# Fitting a Helical Minibinder to a Sarcina Amidase

A protein surface that mixes aromatic, polar and charged groups poses a chemical problem: a binder must cover the nonpolar parts while compensating any polar group that it strips of water. The target here, N-acetylmuramoyl-L-alanine amidase from Sarcina, presented such a surface on its strands and loops.

Target sequence, possibly a single domain of the enzyme: MYLKDGSLISIDVGILSKDITEYIINLKKQFLNKIVISIIGYFKEYGFNTRDCTPWNREFLSFGDCIFYKVKNINEISSNIHLSLEFNNSTYKGVKCFVGENCFKEEKIAKNIINSITNLGFLDLGVWYSDVYKIKNTIMPCIILRINYDILDIERDAKYLIPSLSKKIVESMIGL

Starting minibinder, 72 residues: FSRLLSDLELVMIQTAKSAEGTDEEIAEKARAAMQAFMAKQMPGLTDEQRAELRATKDDLMRQLRRNLARRR

Binding was never measured; all structures and outcomes came from computational prediction. Each mutant was made from the best design so far, called the incumbent, and compared with it. All mutations were in the binder.

## 1. S2E/R3Y/R66M

S2E/R3Y/R66M gave higher predicted affinity than the starting design, which could not be placed reliably on the target. In binder helix 1, E2 formed a salt bridge with target K28 and hydrogen bonds with target S17 and N89. Binder Y3 lay along the target's N89–T91 loop and hydrogen-bonded to its D150, while M66, in helix 3, met target S130. These contacts plausibly fixed the orientation, although no mutation could be credited alone. The mutant became the incumbent.

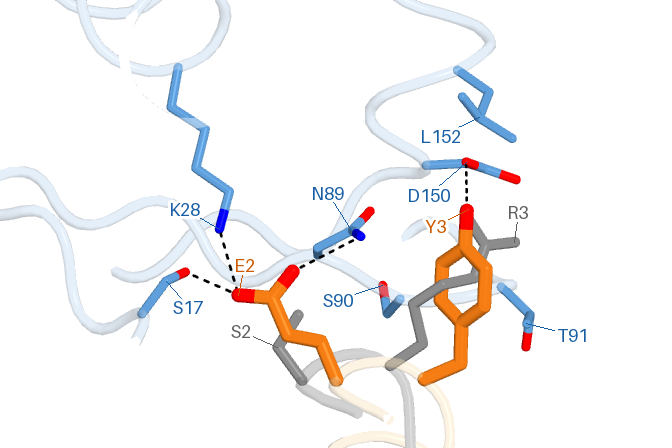
R3Y and S2E near target S17, K28, N89 and D150, with old side chains gray, new ones orange and target residues blue. Throughout, dashed lines are the polar contacts of just the one model drawn; the discussion ignores those that don't recur across predictions.

## 2. L4V/S6A

Predicted affinity was essentially unchanged by L4V/S6A. Position 4 made no lasting target contact with either side chain. Alanine at position 6 lost the serine's hydrogen bond to the target N89 backbone but kept its own backbone bond to target Y92, suggesting that the hydroxyl was dispensable. Neither mutation was kept.

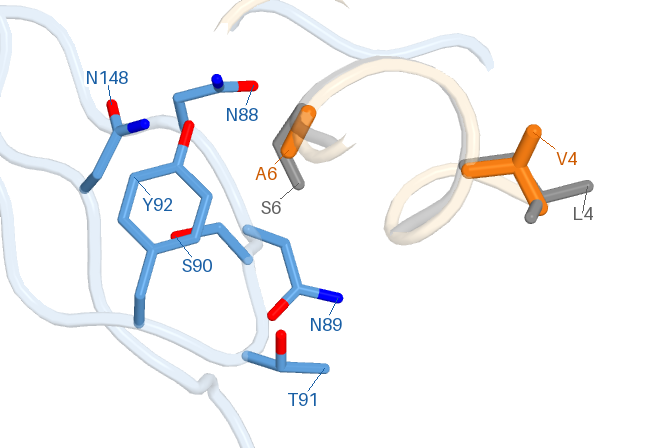
S6A and L4V, shown with target N88–Y92 and N148.

## 3. R54F/Q63L/A69P

R54F/Q63L/A69P, all in helix 3, was expected to enhance affinity. Binder Q63 had only grazed target K96, F98 and W128, whereas leucine settled against the rings of F98 and W128. Positions 54 and 69 had no steady target partner before or after. Burial of aromatic surface by a nonpolar side chain was thus a plausible explanation, though Q63L was not tested alone. All three mutations entered the incumbent.

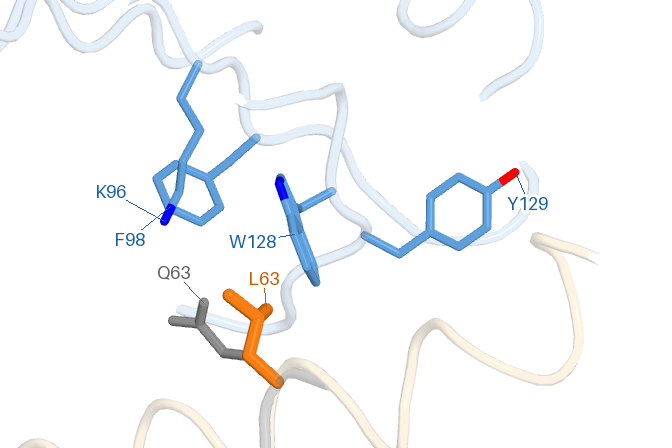
Q63L beside target K96, F98, W128 and Y129.

## 4. S6A/D7S

S6A/D7S made no appreciable difference to predicted affinity. Binder A6 again preserved the contacts with target S90 and Y92. Binder D7 had hydrogen-bonded to target T91, which the shorter serine merely brushed. Neither of the lost hydrogen bonds appeared essential, perhaps because water could substitute for them. The incumbent was retained.

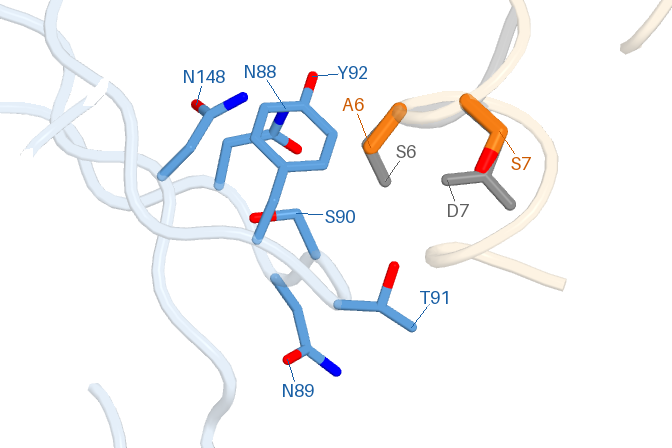
S6A and D7S beside target N89, S90, T91 and Y92.

## 5. Y3F/L63N/M66I

With Y3F/L63N/M66I, predicted affinity was far lower, and no reliable complex emerged. Phenylalanine lacked the hydroxyl through which binder Y3 could bond to target D150, and asparagine put a polar amide where L63 had covered target F98 and W128. Binder M66 had made only light contact. Losing the nonpolar cover was a reasonable suspect, but the effects could not be separated.

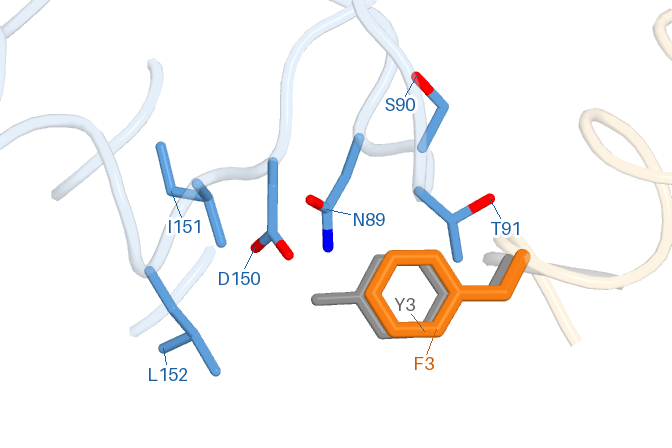
Y3F near target N89, S90, T91 and D150.

## 6. E2S/Y3R/L10Y

E2S/Y3R/L10Y was expected to reduce affinity. Serine at position 2 gave up the salt bridge to target K28 and scarcely reached target N89. Binder R3 formed a salt bridge with target D150, and Y10 extended its contacts from target Y92 to L123 and L125. These gains apparently failed to offset the losses, which included packing between binder S6 and target Y92.

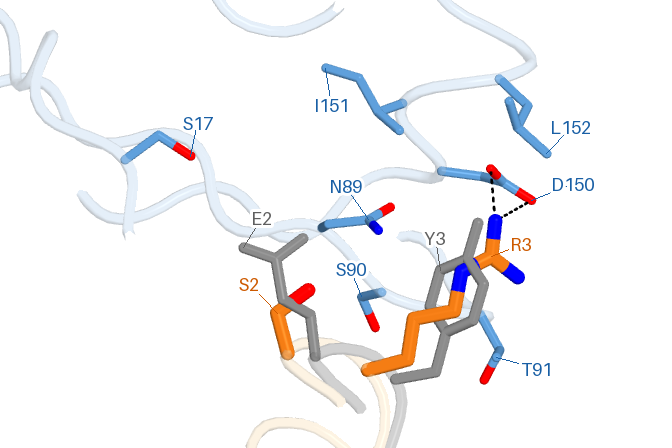
Y3R and E2S near target S17, N89, T91 and D150.

## 7. E2T/L64Y

Predicted affinity was lower for E2T/L64Y. Binder T2 still hydrogen-bonded to target N89 but no longer engaged target S17, I20 or K28. Binder Y64 rested against target W128, as leucine had, while the salt bridge from binder R70 to target E101 disappeared. Weaker charge pairing on both helices may have accounted for the decline.

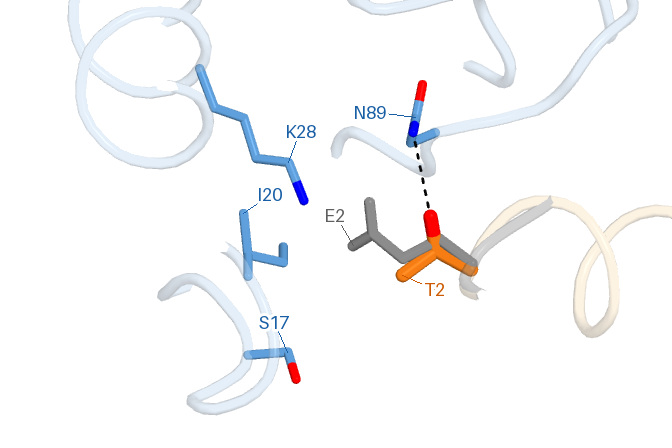
E2T beside target S17, I20, K28 and N89.

## 8. D7V/L64E

D7V/L64E was expected to reduce affinity sharply, and the binder's position became uncertain. Valine could not reproduce the hydrogen bond from binder D7 to target T91, but mutant 4 had tolerated that loss. Likelier causes were a carboxylate replacing the leucine against target W128, or the poor fit of branched valine in a helix.

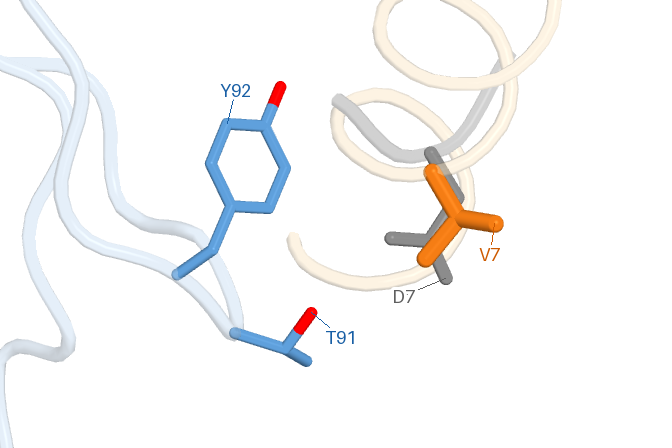
D7V beside target T91 and Y92.

## 9. L63H/M66L/R70L

The L63H/M66L/R70L mutant had lower predicted affinity. Binder H63 kept contact with target F98 and hydrogen-bonded to target S130, which binder L66 also touched, but it lost target W128. Leucine at position 70 stayed against target Y129 while forfeiting arginine's salt bridge to target E101 and hydrogen bond to target N102. New hydrogen bonds, including one from binder E9 to target N148, seemingly did not repay those losses.

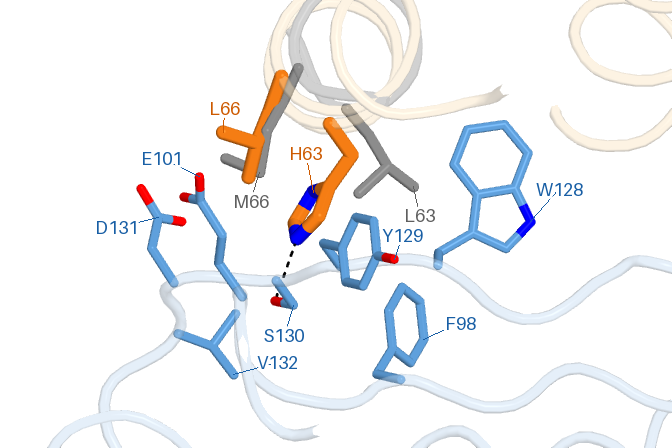
L63H and M66L near target F98, W128, Y129 and S130.

## 10. Y3N/L10V/E52Q

Y3N/L10V/E52Q left predicted affinity about level. Binder N3 touched only target N89, V10 contacted target L125 as well as Y92, and Q52 removed a negative charge close to target D19. Gains may have balanced losses, or these positions may simply have been tolerant. In either case, tyrosine at position 3 was not indispensable in this combination. The incumbent stood.

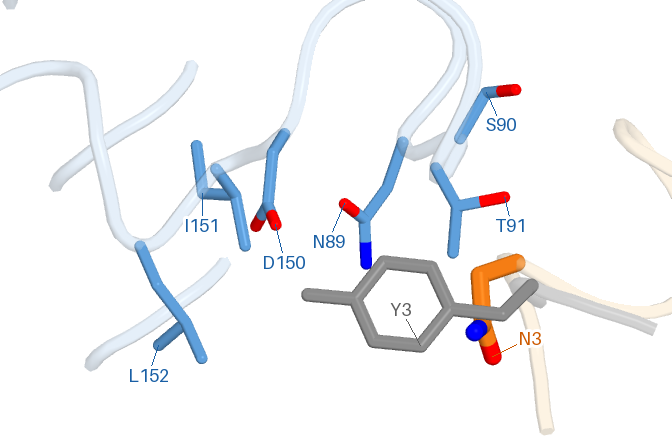
Y3N near target N89, S90, T91 and D150.

## 11. E2G/L10Y/N67S

Far lower predicted affinity followed E2G/L10Y/N67S, with no dependable binding geometry. Glycine removed the side chain that had paired with target K28, and tyrosine added bulk beside target Y92. Binder N67 had lain against target W128 and Y129 and hydrogen-bonded to the latter's backbone; serine was possibly too short to do the same.

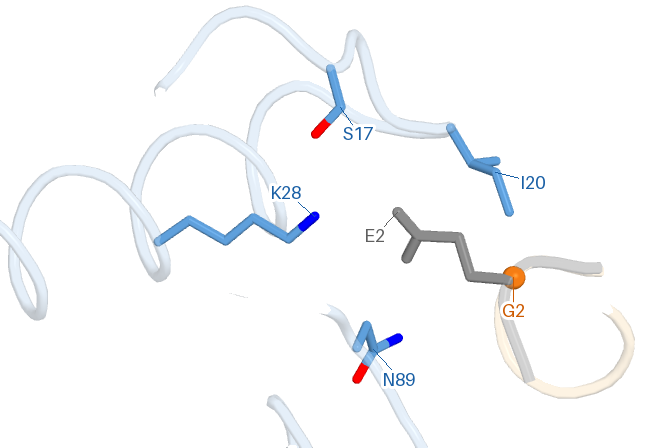
E2G beside target S17, I20, K28 and N89.

## 12. E2M/L63M/N67S

E2M/L63M/N67S was expected to reduce affinity greatly, and the model found no convincing placement. Methionine at position 2 offered length but no charge for target K28, while at position 63 it remained nonpolar but was more flexible than leucine. Like mutant 11, this design combined loss of binder E2 with N67S, so their contributions remained entangled.

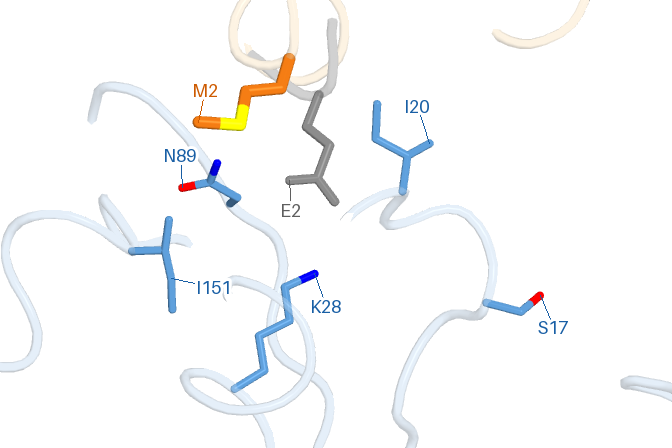
E2M near target S17, I20, K28 and N89.

## 13. L10E/L64I/R70Q

For L10E/L64I/R70Q, predicted affinity was much lower, and the new contacts could not be assigned. Glutamate introduced charge where binder L10 had met target Y92, isoleucine altered the shape presented to target W128, and glutamine could not form a salt bridge with target E101. Any of these might have unsettled the interface, even with binder E2 intact.

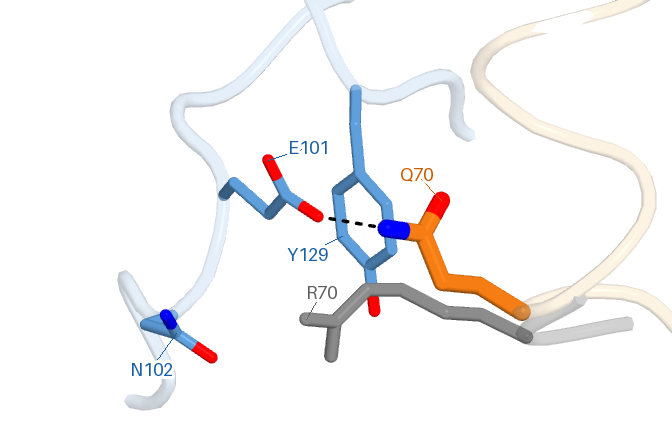
R70Q beside target E101, N102 and Y129.

## 14. E2L/I13L/M66Q

A large reduction in affinity was expected from E2L/I13L/M66Q, which yielded no trustworthy complex. Leucine at position 2 could supply neither glutamate's charge nor its hydrogen bonds. I13L changed the branching of a side chain seated against target L125 and W128, and M66Q made a marginal contact more polar. The outcome fitted a need for binder E2 without proving it.

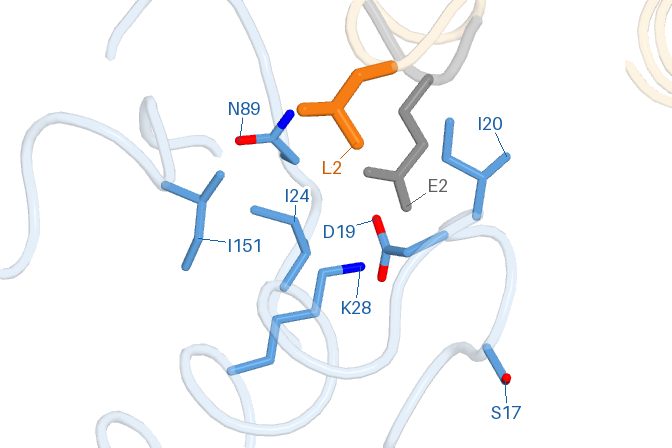
E2L near target S17, I20, K28 and N89.

## 15. E2Q/D7S/E9K

E2Q/D7S/E9K gave far lower predicted affinity and no well-defined binding mode. Glutamine resembled binder E2 in shape but lacked its charge, and E9K turned a salt bridge with target K96 into a potential repulsion. Since D7S had been tolerated in mutant 4, disrupted pairing with the target's lysines was the more likely cause.

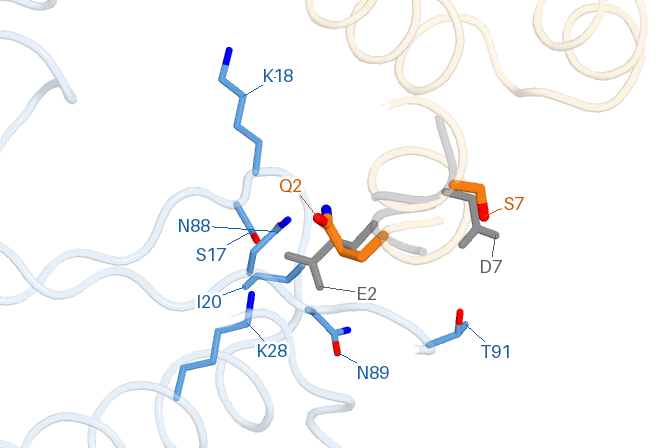
E2Q and D7S, with the mutant superimposed on the incumbent's pose, near target S17, K28, N89 and T91.

## 16. S6L/L10Y/M66R

Predicted affinity was much lower with S6L/L10Y/M66R, and the binder could not be positioned with confidence. Serine and alanine had both fitted at position 6, where the binder backbone bonded to target Y92. Leucine may have crowded that close approach, especially with tyrosine one helical turn away. The effect of restoring arginine at position 66 remained unresolved.

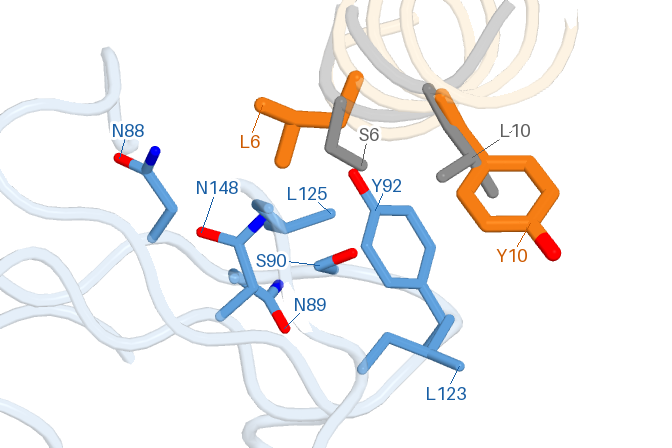
S6L and L10Y near target S90, Y92, L123 and L125.

## 17. F1M/L4V

F1M/L4V was expected to enhance affinity greatly. Neither position touched the target persistently, before or after mutation. Elsewhere, binder M66 settled against target S130, and binder S6 lost its hydrogen bond to the target N89 backbone. These small shifts did not explain so large a gain. L4V had appeared in a neutral mutant, but on another background and alongside S6A, so the credit belonged to the pair. Both joined the incumbent.

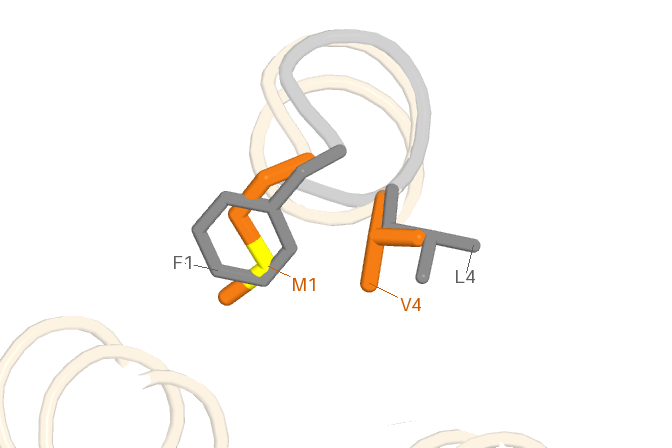
F1M and L4V, with no target residue near enough to be drawn.

## 18. E2K/D7E/N67Q

E2K/D7E/N67Q had far lower predicted affinity than the new incumbent and lacked a credible docked arrangement. Lysine reversed the charge that had complemented target K28. The other mutations each added a methylene group, which may have displaced the hydrogen bonds from binder position 7 to target T91 and from position 67 to the target Y129 backbone.

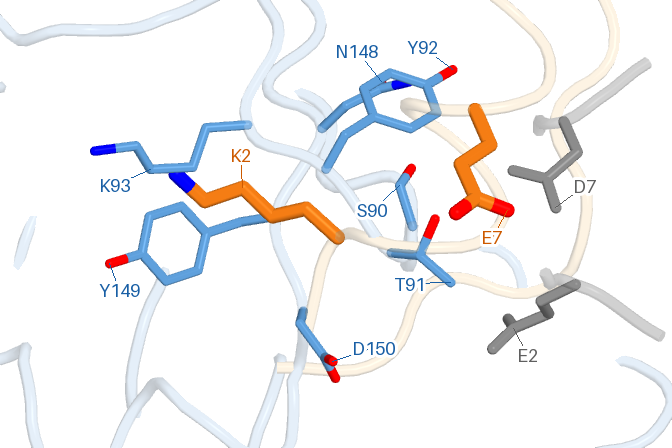
E2K and D7E, with the mutant overlaid on the incumbent's pose, near target S90, T91, Y92, K93 and D150.

## The resulting design and the demands of the site

Mutant 17 was the best design overall, with far higher predicted affinity than the start and a confidently modelled interface. It carried F1M/S2E/R3Y/L4V/R54F/Q63L/R66M/A69P.

Final sequence: MEYVLSDLELVMIQTAKSAEGTDEEIAEKARAAMQAFMAKQMPGLTDEQRAELFATKDDLMRLLRMNLPRRR

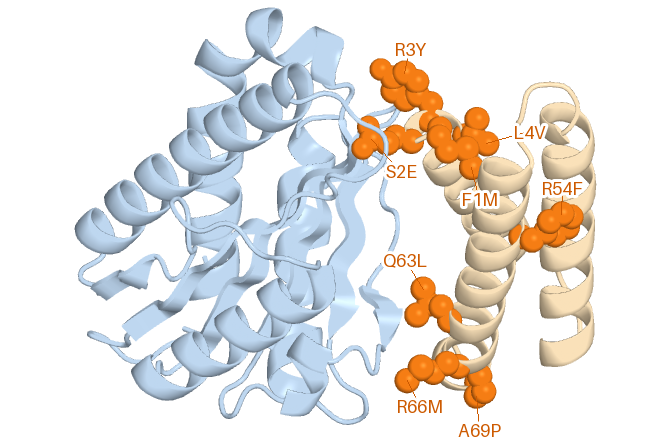
The final complex, with the target pale blue, the binder pale orange and side chains that differ from the start as orange spheres.

The predictions favored nonpolar cover around target W128, supplied by binder M12, I13, L63 and L64, with L63 also reaching target F98. Alongside these, binder L10 met target Y92, M66 lay against target Y129 and S130, and the amide of N67 suited the target Y129 backbone.

They also favored complementary charges: binder E2 with target K28, E9 with target K96, R62 with target D131, and R70 with target E101. Glutamate at position 2 had the most consistent support, since every mutant replacing it lost predicted affinity, although none changed it alone. Along the target's N89–Y92 loop, a small residue suited binder position 6, while tyrosine or asparagine at 3 and aspartate or serine at 7 were accepted in the combinations tried. Binder M1 and V4 were favored together for reasons the contacts did not reveal.

The changes to avoid, judging from these combined mutations, were removing or reversing the paired charges, placing polar groups at positions 63 and 64, enlarging positions 6 and 10, and altering the reach of N67.